# Substitutions in a nanobody against a dinitrogenase iron-molybdenum cofactor biosynthesis domain-containing protein

The target was a dinitrogenase iron-molybdenum cofactor biosynthesis domain-containing protein from Pseudomonadota.

Target sequence, possibly a single domain: MKIAVASQNRKEITGHTGMCRKFWIYSIENDAIARKDMLSLTKDQSFHETSPLEPSPLDDVQVLIAGGMGTGLARRLQQKNIQALITKEMGPDQAVEDFLSGKLKTEALEPHEHGNEHHHRD

Starting nanobody, numbered sequentially along the chain: EVKLVESGGGLVQPGGSLRLSCAASGFRSDLYVVGWYRQTPGKQRDLVADIAPGGSTNYGDSVKGRFTISRDNTKNTVYLQMNSLKPEDTAVYYCAARDVGSPEYSYWGQGTQVTVSS

The predicted pose of the binder on its target:
Amino acid sequence: MKIAVASQNRKEITGHTGMCRKFWIYSIENDAIARKDMLSLTKDQSFHETSPLEPSPLDDVQVLIAGGMGTGLARRLQQKNIQALITKEMGPDQAVEDFLSGKLKTEALEPHEHGNEHHHRD
Amino acid sequence: EVKLVESGGGLVQPGGSLRLSCAASGFRSDLYVVGWYRQTPGKQRDLVADIAPGGSTNYGDSVKGRFTISRDNTKNTVYLQMNSLKPEDTAVYYCAARDVGSPEYSYWGQGTQVTVSS
């Protein structure tokens, strides 16, 4: 099992996944974190800049955790069998541990309203 | 298509054992909280046991020490080993799955009857 966490600053979970290019990749073996790697996308590889048909370095993960995500991106991940989770947890390691223990608190996907997108945290 | 299929229910004498199976299809059960609930007529469904993606387990007080939940990820199947069965364990047993962060279960099996009687 591989879990991706959006983390543009490499310290905290990122609130807007479409523009994010830095992802912690957690490899889970024997019900525990075995490895943590940084995946760096180029600008052209971000979800904002790619289509659902393009191969992505993130295609082999089963779960993606972020602080925020649009409904279009969530559908795209679902079509690739990637579970999208939105959390207010700020720590990548803590979010993964909470997911594994079944205790991660998640938020509903918010539809982006016209005129409100520039107020969302990314 | 997402499905949960229970099997292994039946009639057993007090003190006996049964093993329930919940075969998942259309999704990976190791990405969800998967559990067993039981219901007697006219009552709400009660938690029997659940298992988290990382293998952490949770048990109802009345079954702790007698029942064991487990998962085989290679078969995408969750098991409930029920030992030292009592007449009060008689119920319909349901397999259910939820997202980690959701209080609501999105998927339910059809249920399997367990009857503990002499």

All structures and binding effects described here were computed, not measured.

## Round 1: G54L

The CDR2 substitution G54L was predicted to weaken binding greatly and was dropped. The binder's Gly54 had shared a backbone-to-backbone hydrogen bond with target Leu100. With leucine, the nanobody could not be placed reliably, suggesting that this close approach left little room for a side chain.

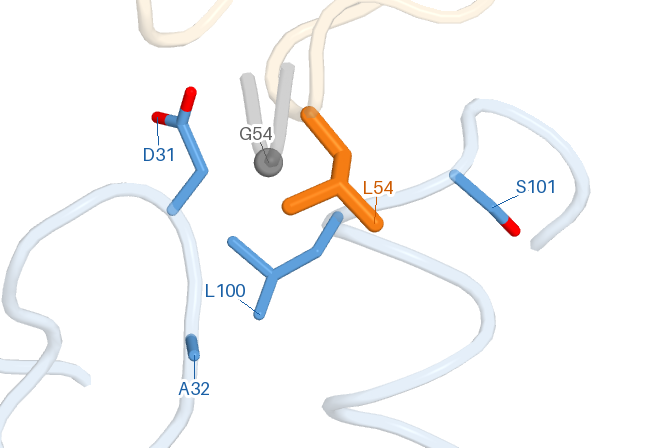
G54L near target Asp31, Leu100 and Ser101, with the old residue in gray, the new in orange and the target's residues in blue. Throughout, dashed lines are the polar contacts of just the one model drawn; the text goes by what most predictions agree on, which may be fewer bonds.

## Round 2: A52T

With A52T in CDR2, predicted affinity rose, and the variant became the best design so far. Alanine had rested against target Ser101. Threonine kept that contact, reached target Gly102 and hydrogen-bonded to the backbone of target Leu100, so its small, hydroxyl-bearing side chain probably suited this exposed main chain. Elsewhere, binder Pro53 gained contact with target Leu100, and binder Arg71 formed a salt bridge with target Asp31.

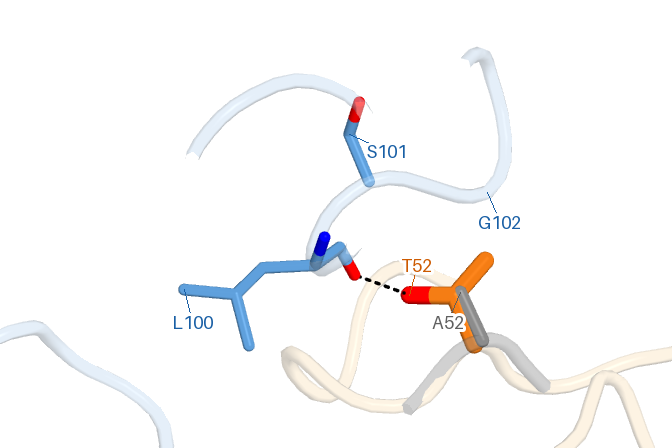
A52T beside target Leu100, Ser101 and Gly102.

## Round 3: R28I

R28I in CDR1 was predicted to destabilize the complex severely relative to the best design so far, so arginine stayed. The binder's Arg28 had lain against target Gln62, whereas the isoleucine variant had no dependable binding mode. A shorter, branched hydrocarbon may have been a poor partner for the polar glutamine.

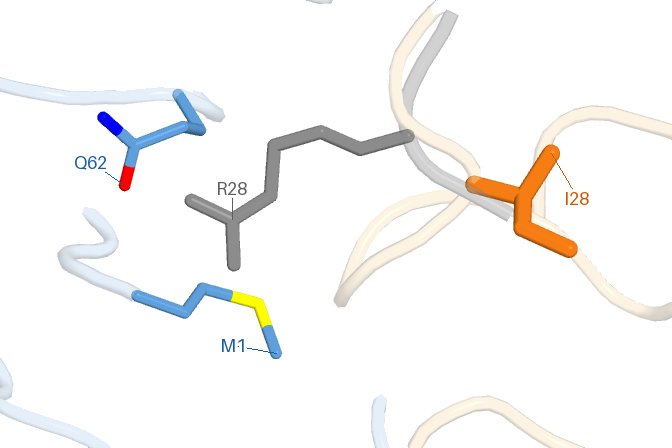
R28I overlaid on the earlier design's pose, with target Met1 and Gln62.

## Round 4: Y32F

Predicted affinity was essentially unchanged by Y32F in CDR1, which was not adopted. Both rings only grazed target Gln83, so the tyrosine hydroxyl appeared dispensable. Binder Asp99 gained a hydrogen bond to the same glutamine, without evident net benefit.

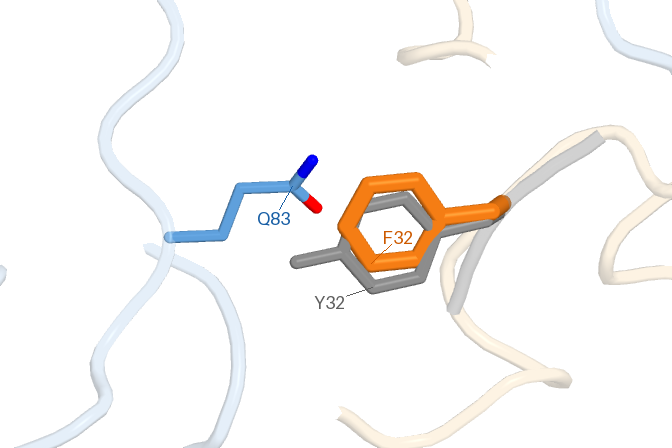
Y32F next to target Gln83.

## Round 5: Y32Q/P53F/V100Q

Y32Q/P53F/V100Q, one substitution in each CDR, made the modelled interaction much weaker and was discarded. Binder Tyr32 had been peripheral, but Pro53 had contacted target Phe99 and Leu100, and binder Val100 had nestled against target Phe99, Gly102 and Leu104. No credible complex emerged. Extra bulk or polarity at this largely hydrophobic patch could have been responsible, though the effects were not separated.

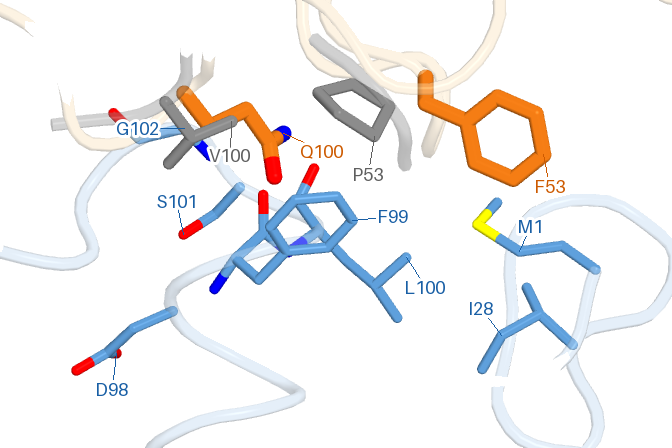
V100Q and P53F overlaid on the earlier design's pose, near target Phe99, Leu100 and Gly102.

## Round 6: Y32L

Y32L in CDR1 was predicted to impair binding, and tyrosine was retained. Leucine brushed target Gln83 just as tyrosine had, so the contacts did not explain the loss. Since phenylalanine had been tolerated, an aromatic ring may have helped to shape the loop.

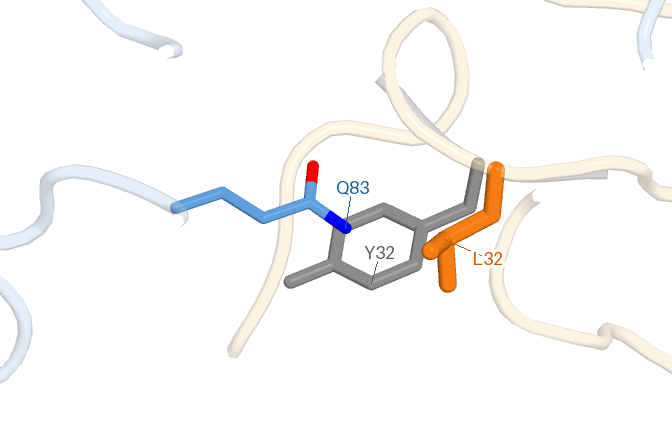
Y32L next to target Gln83.

## Round 7: L31T

Predicted affinity fell with L31T in CDR1, which was set aside. Leucine had leaned on target Met1 and Gln62, while threonine touched target Met1 and Val63. Binder Asp99 also gained a hydrogen bond to target Gln83. The larger, nonpolar leucine probably covered the surface around the methionine more effectively.

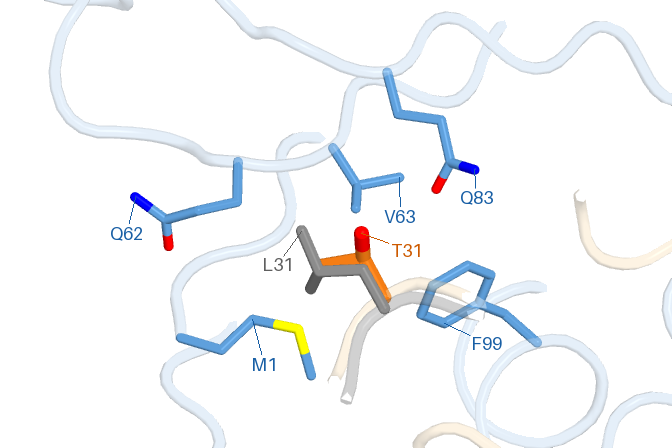
L31T among target Met1, Gln62, Val63 and Gln83.

## Round 8: G55K

G55K in CDR2 was predicted to strengthen binding, and it joined A52T in the best design so far. Glycine had only skimmed target Asp31 and Leu100. Lysine lay against that aspartate and formed a salt bridge with it, while binder Arg71 lost its own. The exchange may have paid off because lysine supplied close packing as well as a complementary charge.

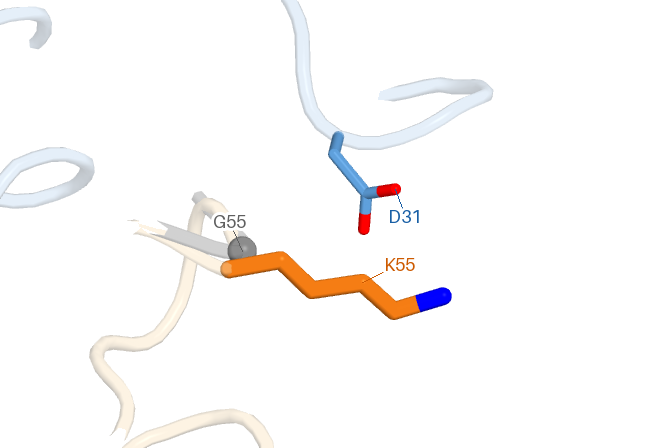
G55K beside target Asp31.

## Round 9: T52Y/K55H/D99N

Combining T52Y/K55H/D99N across CDR2 and CDR3 was predicted to impair binding severely, and none was kept. Binder Asp99 had hardly engaged target Gln83, but Thr52 had bonded to the target's Leu100 backbone, and binder Lys55 had paired with target Asp31. The variant's placement was uncertain. Bulky tyrosine and mostly uncharged histidine were plausible, unconfirmed causes.

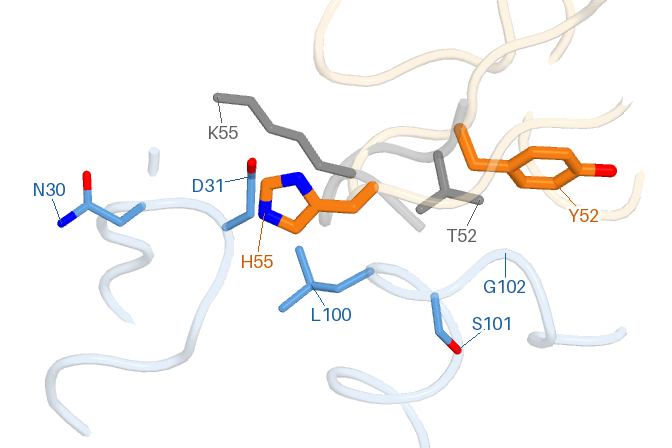
T52Y and K55H near target Asp31, Leu100, Ser101 and Gly102.

## Round 10: R28T/D30F/T52A

The modelled interaction became far weaker with R28T/D30F/T52A in CDR1 and CDR2, so the set was rejected. Binder Thr28 lost arginine's contact with target Gln62, and binder Ala52 kept target Ser101 but gave up Gly102 and the Leu100 hydrogen bond. The backbone bond between binder Leu31 and target Gln83 also disappeared.

New contacts joined binder Phe30 to target Met1, binder Leu31 to target Val63, and binder Ser56 to target Ser101. This added packing apparently could not offset the losses.

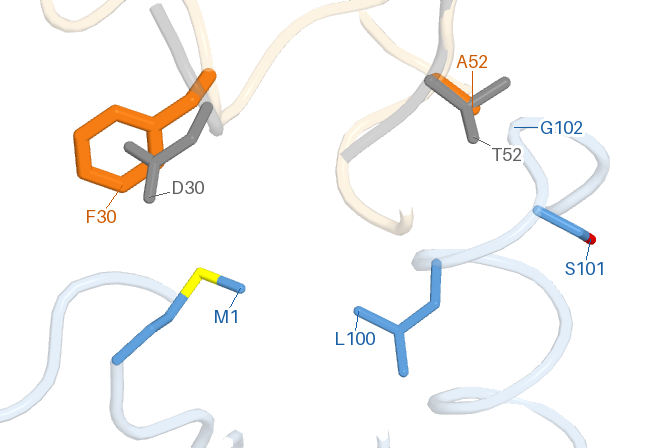
T52A and D30F with target Met1, Leu100, Ser101 and Gly102.

## Round 11: D99E

Predicted affinity fell sharply with D99E in CDR3, and the best design so far stood. Aspartate had made only glancing contact with target Gln83, yet the glutamate variant could not be positioned with confidence. The charge was the same and the side chain just one methylene longer, and the contacts offered no explanation.

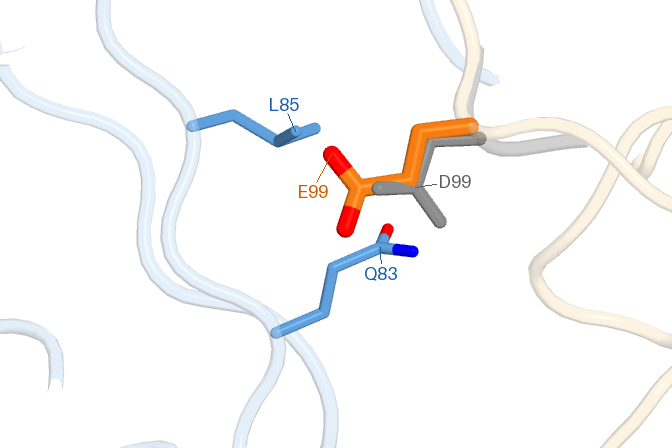
D99E near target Gln83 and Leu85.

## Round 12: R28L

R28L in CDR1 was predicted to weaken binding markedly and was dropped. Arginine's contact with target Gln62 gave way to an ill-defined complex. Leucine thus behaved like isoleucine, suggesting that hydrophobic bulk could not replace arginine's reach or charged tip.

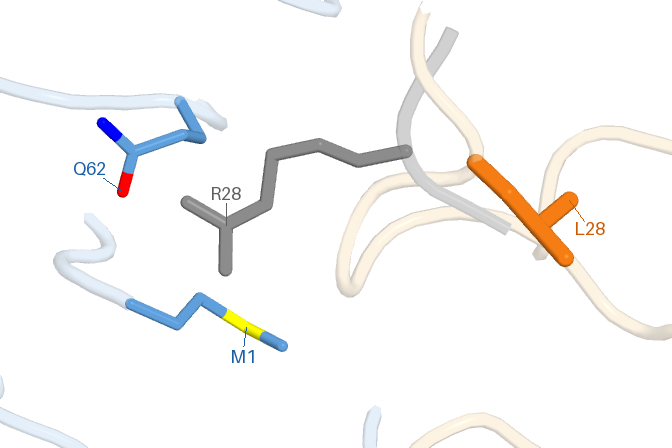
R28L overlaid on the earlier design's pose, with target Met1 and Gln62.

## Round 13: V34A

V34A in CDR1 was predicted to destabilize the complex greatly, so valine remained. Binder Val34 had made no persistent contact with the target, but trimming it left no trustworthy binding mode. Interface contacts did not account for this; the valine may have supported the loops from within the nanobody.

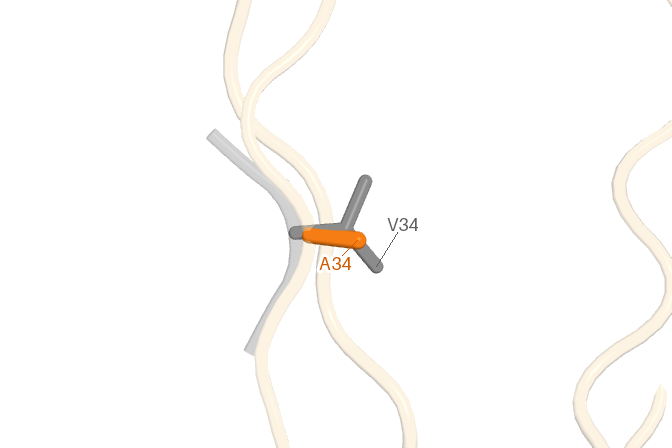
V34A overlaid on the earlier design's pose, with no target residue close enough to be drawn.

## Round 14: S56V/D99E/P103E

With S56V/D99E/P103E, the modelled interaction grew stronger, and all three were carried forward alongside A52T/G55K. In CDR2, Val56 settled against target Ser101, which serine had only grazed. In CDR3, Glu99 likewise made fuller contact with target Gln83, while neither proline nor glutamate at binder position 103 consistently reached the target.

D99E alone had been strongly unfavorable, so its effect seemed to depend on its companions. Closer packing or a change in CDR3 shape could have helped, but no single substitution could be credited.

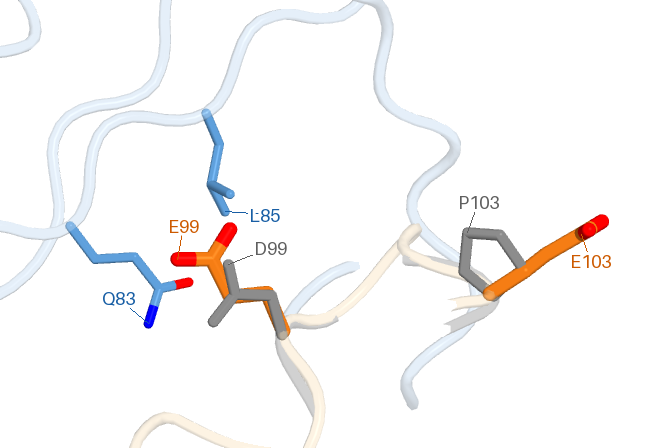
D99E and P103E with target Gln83 and Leu85.

## Round 15: G54P

Against the updated best design so far, G54P in CDR2 was predicted to impair binding heavily and was rejected. Glycine's backbone had bonded to that of target Leu100, and the proline variant found no convincing fit. Proline lacks an amide hydrogen and restricts backbone angles, either of which could have disturbed this arrangement.

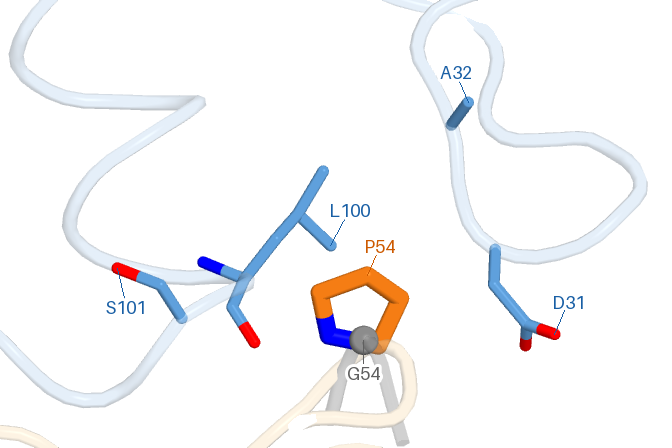
G54P overlaid on the earlier design's pose, near target Asp31, Leu100 and Ser101.

## Round 16: G54V

Predicted affinity fell steeply with G54V, and glycine stayed in CDR2. Valine preserved the backbone hydrogen bond to target Leu100 and added packing with that residue and target Asp31, but binder Lys55 lost its packing against the aspartate. Together with the leucine and proline results, this suggested that the loop needed glycine's small size or backbone freedom.

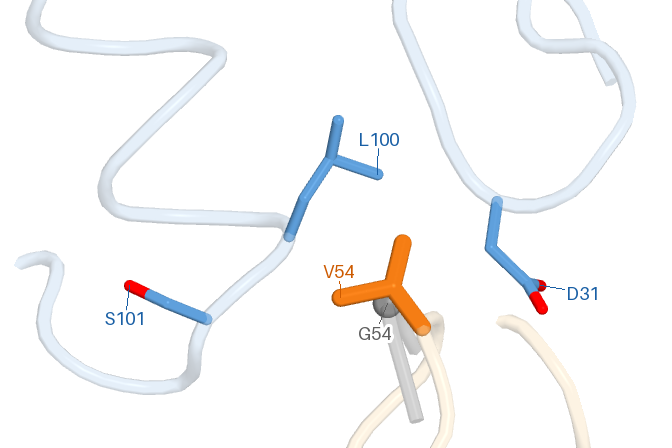
G54V beside target Asp31, Leu100 and Ser101.

## Round 17: D30F/K55G/S106A

D30F/K55G/S106A, spanning all three CDRs, was predicted to weaken binding and was not kept. Binder Phe30 engaged target Met1 more fully than aspartate had, while binder position 106 still made no lasting contact. Removing binder Lys55 cost its packing and salt bridge with target Asp31, although binder Arg71 resumed that pairing.

Binder Arg28 gained a hydrogen bond to the target's Asn81 backbone, but binder Leu31 lost its bond to target Gln83, and binder Pro53 its contact with target Leu100. Given round 8, losing the lysine probably contributed.

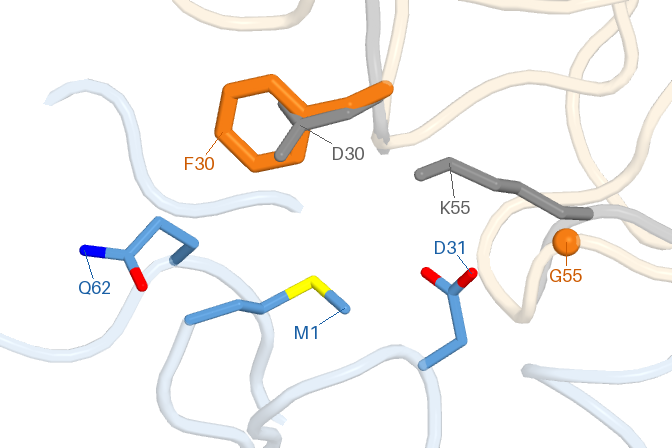
K55G and D30F with target Met1, Asp31 and Gln62.

## Round 18: L31V/P53Y/G54S

L31V/P53Y/G54S in CDR1 and CDR2 left the modelled interaction much weaker and was discarded. Binder Leu31 had contacted target Met1, Gln62 and Gln83, while binder Pro53 and Gly54 had together engaged target Phe99 and Leu100. No reliable arrangement replaced these contacts. The result fitted the earlier preference for glycine, though any of the substitutions could have contributed.

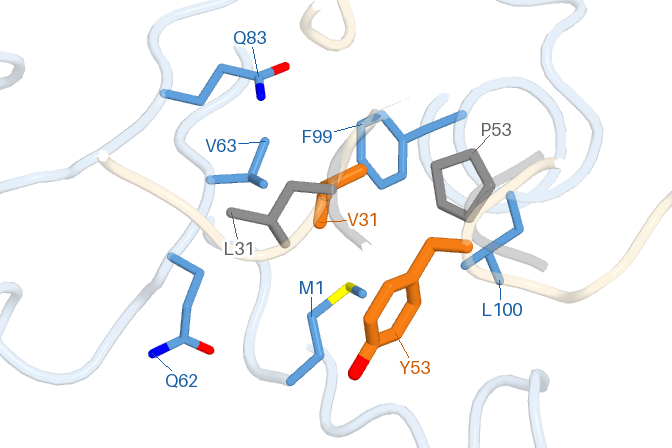
L31V and P53Y overlaid on the earlier design's pose, near target Met1, Gln62, Phe99 and Leu100.

## Round 19: L31Y/K55Y/G101D

L31Y/K55Y/G101D was predicted to destabilize the complex substantially and was not adopted. It replaced the CDR1 leucine beside target Met1, the CDR2 lysine paired with target Asp31, and the CDR3 glycine whose backbone had bonded to target Thr106. The new geometry was too uncertain to interpret, leaving both added bulk and altered charge as possible causes.

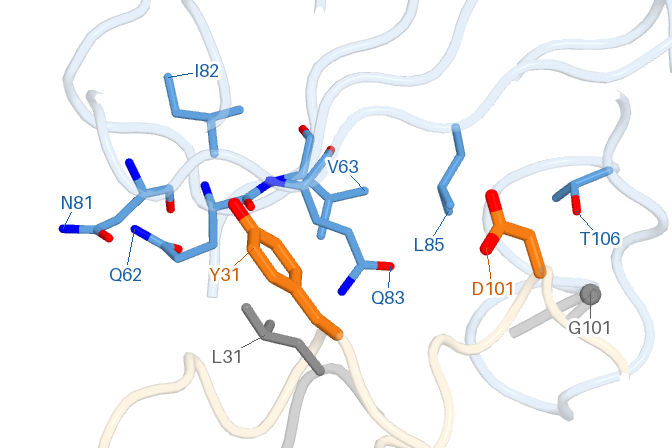
L31Y and G101D overlaid on the earlier design's pose, near target Gln62, Gln83, Leu85 and Thr106.

## The final design: A52T/G55K/S56V/D99E/P103E

The overall best design came from round 14. Its predicted affinity was far higher than that of the starting nanobody, and its interface was modelled with confidence.

Final sequence: EVKLVESGGGLVQPGGSLRLSCAASGFRSDLYVVGWYRQTPGKQRDLVADITPGKVTNYGDSVKGRFTISRDNTKNTVYLQMNSLKPEDTAVYYCAAREVGSEEYSYWGQGTQVTVSS

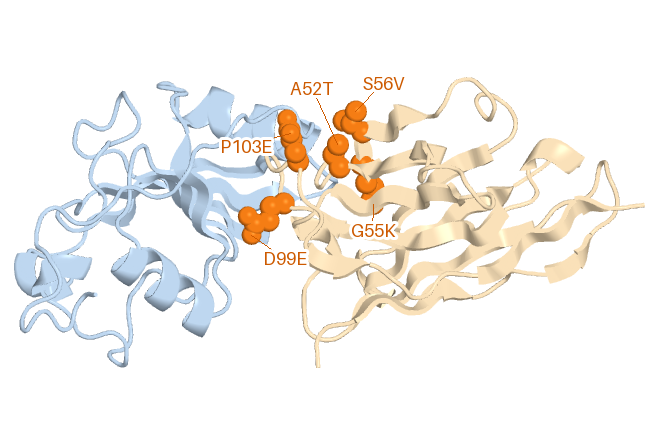
The whole final complex, with the target in pale blue, the binder in pale orange and the side chains that differ from the start as orange spheres.

## What the predictions favored against this target

The predictions favored a compact CDR2 fitted closely to the target's Phe99 to Gly102 segment. On the binder, that meant a small hydrogen-bonding side chain at Thr52, nonpolar packing from Pro53 and a backbone bond from Gly54, with a long, positive Lys55 reaching target Asp31.

In CDR1, they favored Arg28 against target Gln62, hydrophobic Leu31 against target Met1, and an aromatic ring at binder position 32. In CDR3, nonpolar Val100 covered target Phe99 and Leu104, and binder Gly101 bonded to target Thr106, though neither was varied alone. The binder's Val56, Glu99 and Glu103 were supported only as a set.

The clearest binder changes to avoid were replacing Gly54, exchanging Arg28 for an aliphatic residue, shrinking Val34 and introducing D99E by itself. Extra packing was generally not favored when it came at the expense of established contacts.